The target is NrdH-redoxin, a small bacterial redox protein with a thioredoxin-like fold.

Target sequence: MSEDHEGVVVHWRPMCPYCMKLRVKLAFTRLRHTRVDIWRDPEAAAFVRSVADGKETVPTVTVAGRALVDPSLRQLRETIEAHAPHLLSRT

The starting binder, an antibody Fv: VH: QVQLVQSGAEVKKPGASVKVSCKASGYTSDLDLINWVRQAPGQGLEWMGWILPPNGYTNYAQKVQGRVTMTADTSTSTAYMDLRSLRSDDTAVYYCARPHFIGDVALMDVWGQGTTVTVSS VL: DIVMTQTPLSLSVTPGQPASISCKSSQSLLTTGGDNLLYWYLQKPGQPPQLLIYKASNRFSGVPDRFSGSGSGTDFTLKISRVEAEDVGIYYCMQAITDTLTFGQGTKVEIK

This is the structural model for those sequences.
């Protein structure tokens, strides 16, 4: 799977209410993204720990080489607008 | 501390619908995931789905997909499970249960008393 | 869906004797963080299920220390060191490693 430089990647886990909330919000935006279950992907879990002060805090979203720990939709959109605006359009 | 109180027993004919309610009191965290689990007479526990009440986001078991709708009214702290097109094999006790979070650990430790739904032809 | 298989399905125990219940999953329940997302419930006659063990080996609050859970990955065991009359009921394992929860078939424990 393409992970960290080519689009929006949502690091999540099962039984995570904040992950569920973000998924619903993203569905209304039609923003294309991929999802990585950190409970089943050791490399993804290690990555989250590296950007979240050693914790497996989810959701953690990457886009354009940036990591956003537990971001709001506004925070995510602003980051995309600044650094990868092509992801907000018809793609 | 947290209690889940369900609506009373229902007797239905095949083809009808049933709507079971589950009212929560006590703990009112921002993240209230409600699970629905049923148990046919003499059978084991069968998970039916869950709802995340503030957003209405749901996930249903494949066996009941298309016949079930789970909703919630956060103003009354009440979750609902609506099962349509009832069949005799839907006869069961229906439970609601919610996770209790200790840190990031979800525990399904609070259960309603159960609602008996009988579907007879 | 992850299939949970319990053995035995029924168990008759002399009071004060040990009991052991096996639960096997069709997929690993071990997270990358080292937790096994396997839960044990007891359903006493006429009651809703009650939580006994979470994350394979942790006793829930108020659960007597005669109950213990062990195992990892796909193979798990619930042990009761000395079965008492109040332990009668049906024991279920459950996985929570996915957003689709599944239970074992249940193990009925009776006193003989």
């Amino acid at each position: 799977m393409s992970e960290d430089h080519e689009g929006v990647v949502v690091h999540w886990r099962p039984m995570c209410p904040y992950c569920m909330k973000l998924r619903v919000k993203l569905a209304f935006t039609r923003l294309r993204h991929t999802r990585v279950d950190i409970w089943r992907d050791p490399e993804a879990a290690a990555f989250v720990r590296s950007v979240a002060d050693g914790k497996e805090t989810v959701p953690t979203v990457t886009v354009a080489g940036r990591a956003l720990v537990d971001p709001s939709l506004r925070q995510l959109r602003e980051t995309i607008e600044a650094h990868a605006p092509h992801l907000l359009s018809r793609t | 501390q947290v209690q889940l109180v369900q609506s009373g027993a229902e007797v239905k004919k095949p083809g009808a619908s049933v709507k079971v309610s589950c009212k929560a009191s006590g703990y009112t965290s921002d993240l209230d995931l409600i699970n629905w689990v049923r148990q046919a007479p003499g059978q084991g526990l069968e998970w039916m789905g869950w709802i995340l009440p503030p957003n209405g986001y749901t996930n249903y078991a494949q066996k009941v997909q298309g016949r079930v709708t789970m909703t919630a009214d956060t103003s009354t702290s009440t979750a609902y499970m609506d099962l349509r097109s009832l069949r005799s094999d839907d006869t069961a006790v229906y439970y609601c249960a919610r996770p209790h979070f200790i840190g990031d650990v979800a525990l399904m430790d609070v259960w309603g008393q159960g609602t008996t739904v009988t579907v007879s032809s | 869906d992850i299939v949970m298989t319990q053995t035995p399905l029924s168990l008759s125990v002399t009071p004060g004797q040990p009991a052991s219940i096996s639960c096997k999953s069709s997929q690993s329940l071990l997270t990358t963080g080292g937790d096994n997302l396997l839960y044990w419930y007891l359903q006493k006659p006429g009651q809703p299920p009650q939580l006994l063990i979470y994350k394979a080996s942790n006793r829930f609050s108020g659960v007597p220390d005669r109950f213990s859970g062990s195992g990892s990955g796909t193979d798990f065991t619930l042990k009761i060191s000395r079965v008492e009359a109040e332990d009668v009921g049906i024991y279920y394992c459950m996985q929570a490693i996915t957003d689709t929860l599944t239970f074992g078939q249940g193990t009925k424990v009776e006193i003989k």

The site had two neighboring parts. One ran from target P14 and M15 in a loop into a helix bearing P17, Y18, M20, K21, R23 and V24, and was covered mainly by VH. The other, a loop around target W39, faced VL. Numbering is sequential along each chain.

All structures and outcomes here were computed rather than measured, so real binding may differ. Each round mutated the working design, the best variant up to that point.

## Round 1: VH 106 and VL 37

Two mutations came together: A to Y at position 106 of VH, and L to M at position 37 of VL. The alanine had no consistent contact, while the leucine lay against target W39.

Predicted binding was stronger, and both were kept. VH Y106 reached target M15 and P17, VL M37 stayed on W39, and a backbone hydrogen bond from VH D104 to target R13 disappeared. The ring plausibly covered nonpolar surface beyond alanine's reach, although neither mutation was tested alone.

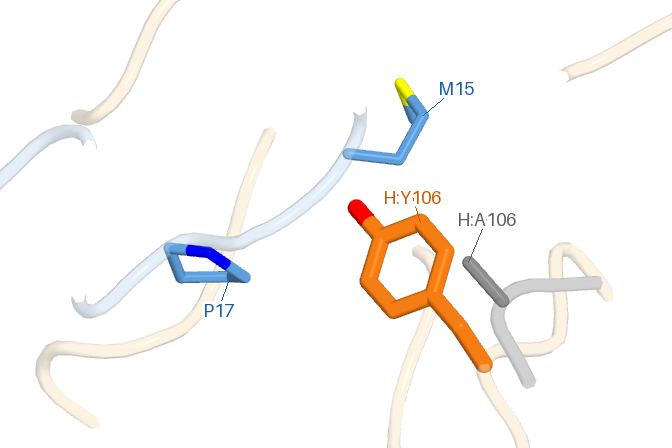
VH A to Y at position 106 beside target M15 and P17, with the old side chain gray, the new one orange and target residues blue. These views use one predicted model apiece and draw its polar contacts as dashes; only those that persist from model to model count as bonds in the text.

## Round 2: VL 33

The mutation was G to N at position 33 of VL, where glycine grazed target E56.

Predicted affinity hardly moved, so glycine stayed. The asparagine only brushed target W39 and E56, probably too lightly to matter, though neighboring VL T32 gained contact with target R40 and D41.

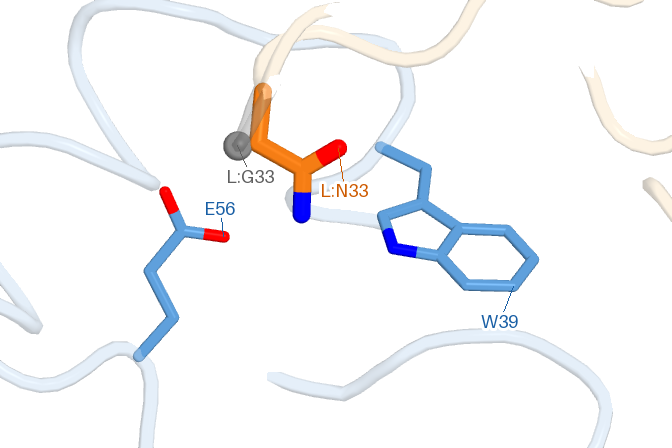
VL G to N at position 33, with target W39 and E56.

## Round 3: VH 55 and VL 101

N to D at position 55 of VH was paired with L to T at position 101 of VL. The asparagine had rested on target V24, the leucine on target M15.

The modelled interface was about as good as before, and neither was adopted. VH D55 formed a salt bridge with target K21, while VL T101 kept only faint contact with M15. A gain may have offset a loss, or both may have been small, since exposed charges already interact well with water.

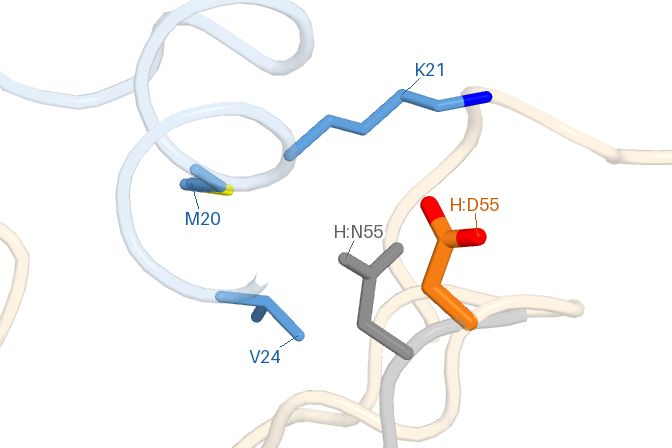
VH N to D at position 55, with target M20, K21 and V24.

## Round 4: VH 57

Y to H at position 57 of VH replaced a ring that lay across target M20, R23 and V24 and hydrogen-bonded to R23.

Predicted binding was essentially unchanged, and tyrosine remained. Histidine retained only the V24 contact. The contacts do not explain why that loss cost so little.

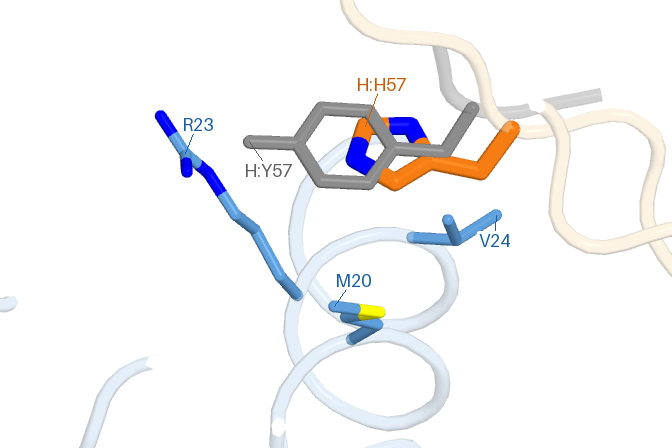
VH Y to H at position 57, with target M20, R23 and V24.

## Round 5: VL 101

The leucine against target M15 was exchanged for its isomer, L to I at position 101 of VL.

The swap was computed to be neutral and was not kept. Isoleucine met M15 more lightly, suggesting that leucine's exact fit was not essential.

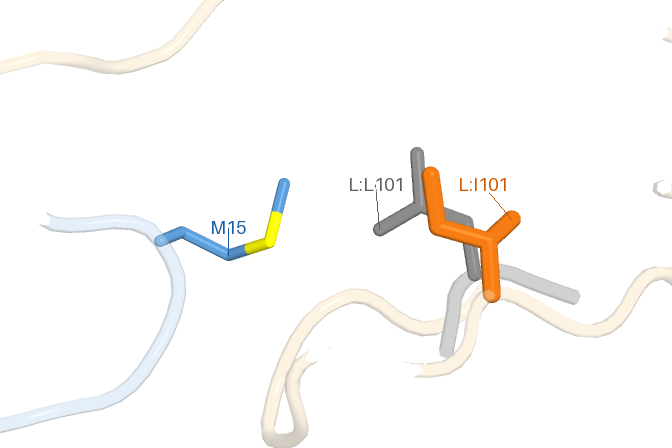
VL L to I at position 101, with target M15.

## Round 6: VH 55

N to V at position 55 of VH altered the CDR-H2 residue resting on target V24.

Predicted affinity was higher, and valine joined the working design. It also lay against V24, so the likely gain was chemical: a nonpolar side chain suits a valine partner better than an amide, which must give up water to pack there.

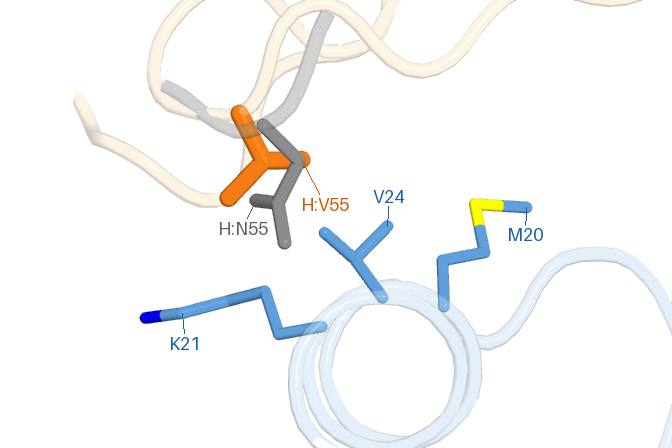
VH N to V at position 55, with target M20, K21 and V24.

## Round 7: VL 99 and 101

VL received D to S at position 99 and L to G at position 101. The aspartate had contacted target P14 and hydrogen-bonded to the backbone of target M15, which the leucine also touched.

The modelled interface deteriorated, and the pair was dropped. Serine merely skimmed P14 and M15, and glycine made no lasting contact. Shortening both side chains probably loosened the hold on this loop, but their shares cannot be separated.

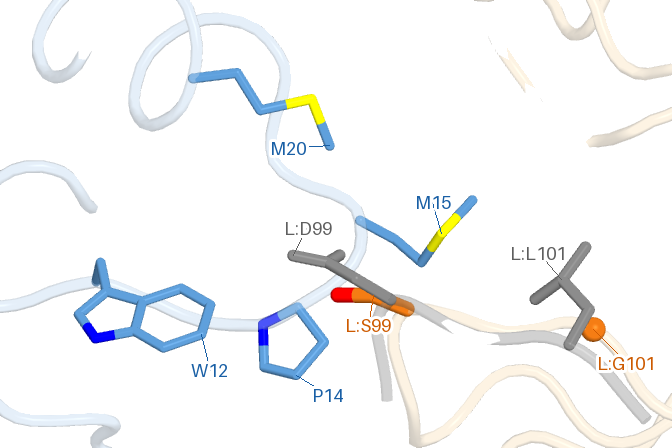
VL D to S at position 99 and L to G at position 101, with target W12, P14, M15 and M20.

## Round 8: VH 31

The mutation was L to M at position 31 of VH, where leucine sat against target P17 and Y18.

It was computed to be favorable and was carried forward. Methionine kept both partners and added target K21, perhaps because its unbranched chain reached farther along the helix. Nearby packing shifted too: VH W50 gained target M15, VH Y106 lost it, and VH F101 left P17.

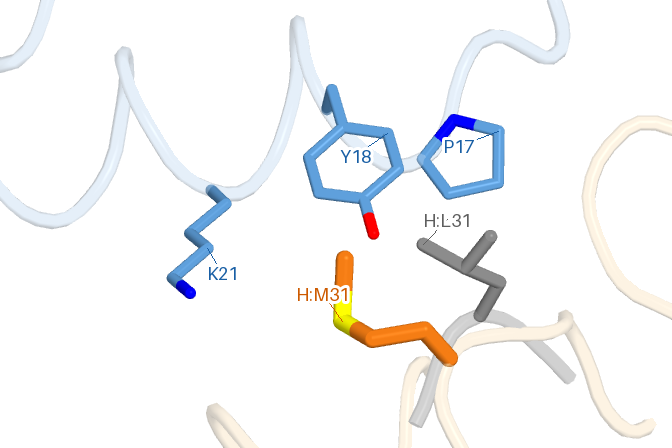
VH L to M at position 31, with target P17, Y18 and K21.

## Round 9: VL 30 and 101

Two VL leucines became aromatic, L to W at position 30 and L to F at position 101. The first had grazed target W39, and the second had lain against target M15.

Predicted binding was weaker, so both leucines stayed. Tryptophan found no stable partner. Phenylalanine still met M15, but VH W50 lost that contact as VH Y106 regained it. The ring may have crowded the space around M15, though the tryptophan could also have been responsible.

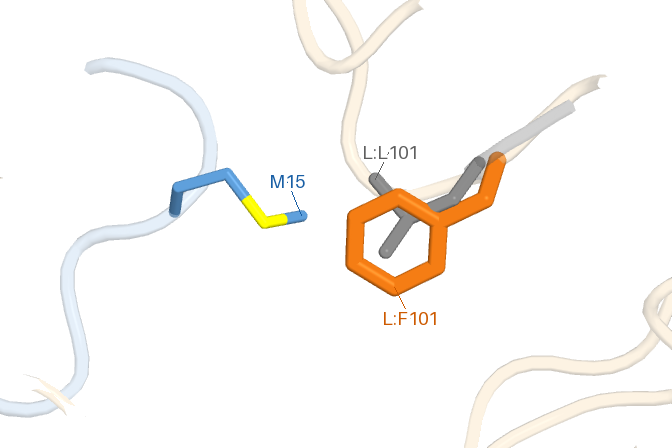
VL L to F at position 101, with target M15.

## Round 10: VL 30

L to G at position 30 of VL removed a side chain from a residue in marginal contact with target W39.

Predicted affinity held steady, and the working design was unchanged. Glycine still brushed W39, implying that the leucine side chain contributed little.

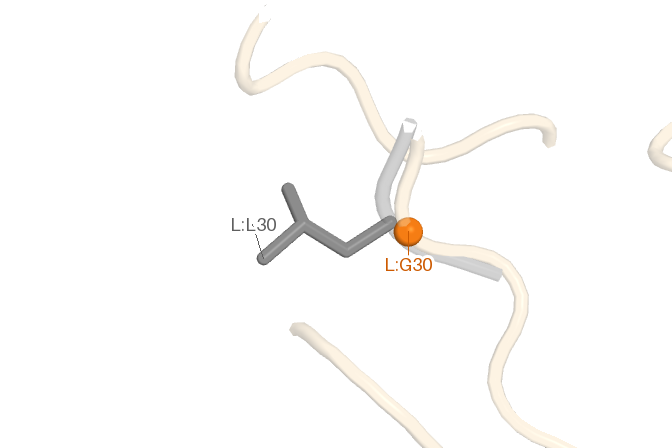
VL L to G at position 30, with no target residue near enough to draw.

## Round 11: VL 31

T to P at position 31 of VL changed a CDR-L1 residue lying against target W39.

Predicted binding was far weaker, and threonine was retained. Proline still touched W39, but adjacent VL T32 lost its hydrogen bond to the target I38 backbone and its contact with R40, while gaining a bond to the W39 backbone. Proline restricts backbone angles and lacks an amide hydrogen, so it may have distorted this loop.

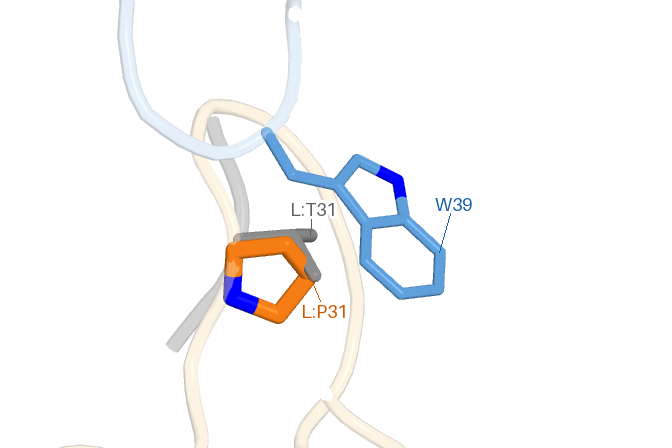
VL T to P at position 31, with target W39.

## Round 12: VH 102

The mutation was I to L at position 102 of VH, where isoleucine just reached target Y18.

The modelled interface was no better or worse overall, and isoleucine stayed. Leucine had no persistent contact, consistent with a peripheral position. Shifts elsewhere may have balanced: VH D104 gained a salt bridge to target R13, while VL T32 lost its backbone hydrogen bond with target W39.

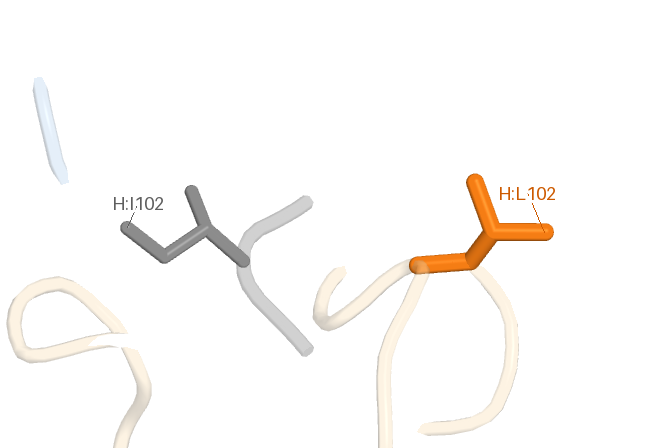
VH I to L at position 102, with the old binder laid onto the new pose and no target residue near enough to draw.

## Round 13: VL 101

L to D at position 101 of VL replaced the leucine on target M15 with an acidic residue.

Predicted affinity was much lower, and the mutation was rejected. Aspartate scarcely met M15, and VH L33 and W50 both lost it, although VH Y106 regained it. Similarly light contact had been tolerated with isoleucine and, in a paired mutation, threonine, so the likely cost was placing a charge in a nonpolar cluster.

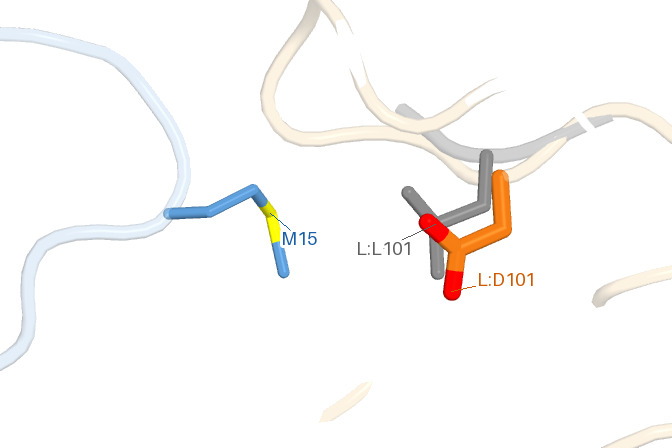
VL L to D at position 101, with target M15.

## Round 14: VL 96

A to I at position 96 of VL enlarged a residue that lightly touched target M15 and W39.

The change was computed to be unfavorable, and alanine remained. Isoleucine engaged neither partner more firmly, while VH W50 lost M15 and VH F101 regained target P17. The branched bulk probably disturbed its neighbors without adding useful packing of its own.

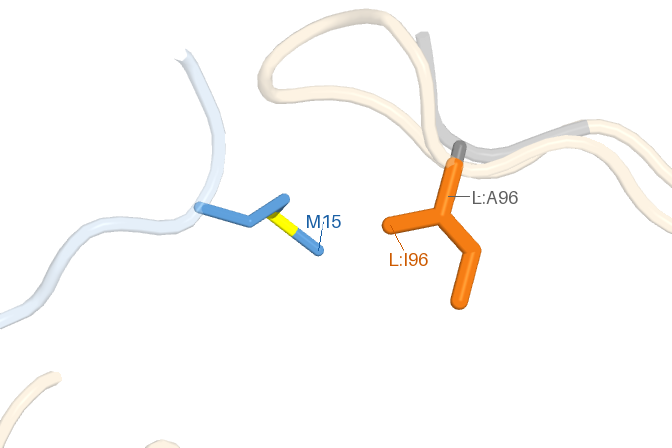
VL A to I at position 96, with target M15.

## Round 15: VH 55 and 107

VH received V to N at position 55 and L to A at position 107. In the working design, the valine now lay against target K21 and the leucine against target M15.

The modelled interface deteriorated sharply, and neither was kept. Asparagine returned to target V24, alanine fell out of contact, and VH L33 also lost M15, though VH Y106 and VL D99 picked it up. Reversing round 6 probably accounted for part of the loss, and a gap beside M15 may have added to it.

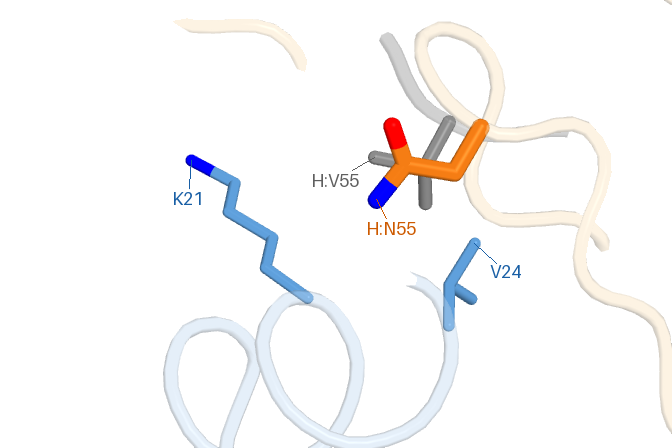
VH V to N at position 55, with target K21 and V24.

## Round 16: VL 97 and 99

I to D at position 97 and D to K at position 99 were combined in VL. The isoleucine had covered target W39, while the aspartate had touched target P14 and hydrogen-bonded to the M15 backbone.

Predicted binding was much weaker, and both were discarded. VL D97 left W39 for a salt bridge and backbone hydrogen bond with target R40. VL K99 lost the M15 bond and lay against target W12, near positively charged R23. Lost contacts and charge repulsion likely outweighed the salt bridge, although neither mutation was isolated.

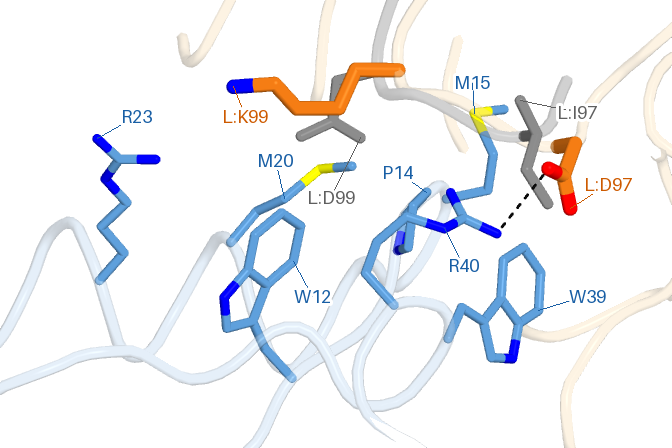
VL I to D at position 97 and D to K at position 99, with target W12, P14, M15, M20, R23, W39 and R40.

## Round 17: VL 27

The mutation was Q to Y at position 27 of VL, where glutamine skimmed target R40.

Predicted affinity was about the same, so glutamine stayed. Tyrosine lay more fully against R40, but covering a flexible side chain at the rim apparently added little.

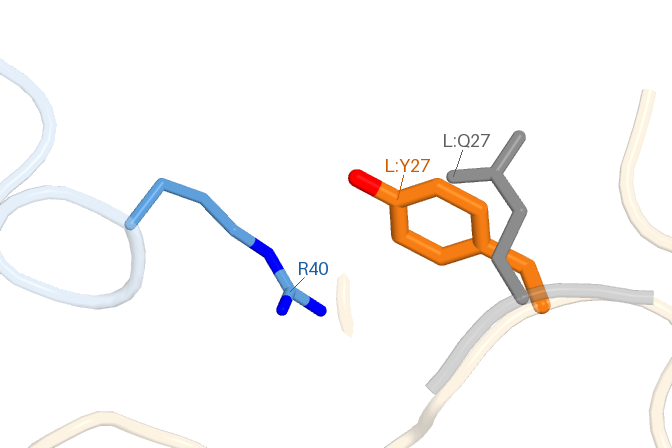
VL Q to Y at position 27, with target R40.

## The best design and what the predictions favored

The best design came from round 8. It differed from the start by VH M31, V55 and Y106 and VL M37. Its predicted binding was far stronger, and its interface was modelled with confidence.

Final sequence: VH: QVQLVQSGAEVKKPGASVKVSCKASGYTSDMDLINWVRQAPGQGLEWMGWILPPVGYTNYAQKVQGRVTMTADTSTSTAYMDLRSLRSDDTAVYYCARPHFIGDVYLMDVWGQGTTVTVSS VL: DIVMTQTPLSLSVTPGQPASISCKSSQSLLTTGGDNMLYWYLQKPGQPPQLLIYKASNRFSGVPDRFSGSGSGTDFTLKISRVEAEDVGIYYCMQAITDTLTFGQGTKVEIK

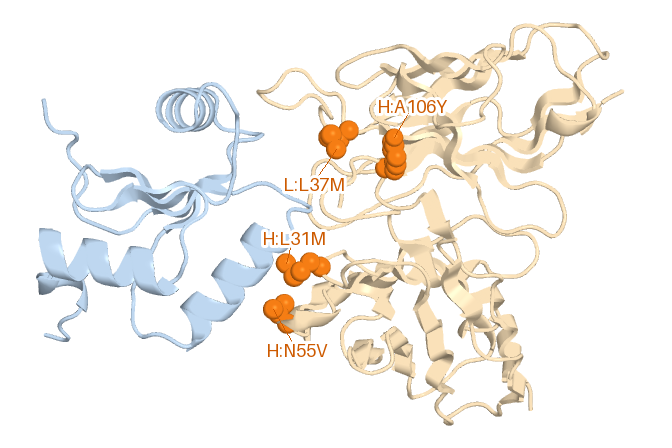
The whole final complex, with the target pale blue, the binder pale orange and side chains that differ from the start as orange spheres.

The predictions favored a nonpolar enclosure for target M15, formed by VH L33, W50 and L107 with a medium-sized, uncharged residue at VL 101. Along the target helix, they preferred flexible methionine at VH 31 and valine at VH 55, beside VH L52 and Y57, where histidine also served. VH Y106 and VL M37 were favored as a pair, although Y106 was not among the main final contacts.

Target W39 was held by VL T31, M37 and I97. Hydrogen bonds to the target backbone came from short polar residues, VL T32 at I38 and W39, and VL D99 at M15.

The predictions argued against a negative charge at VL 101, proline at VL 31 and branched bulk at VL 96. Paired mutations suggested also avoiding gaps or crowding around target M15, lost packing on W39, and a positive charge near R23. Changes at the rim, at VL 27, 30 and 33 and VH 102, made little predicted difference when tested alone.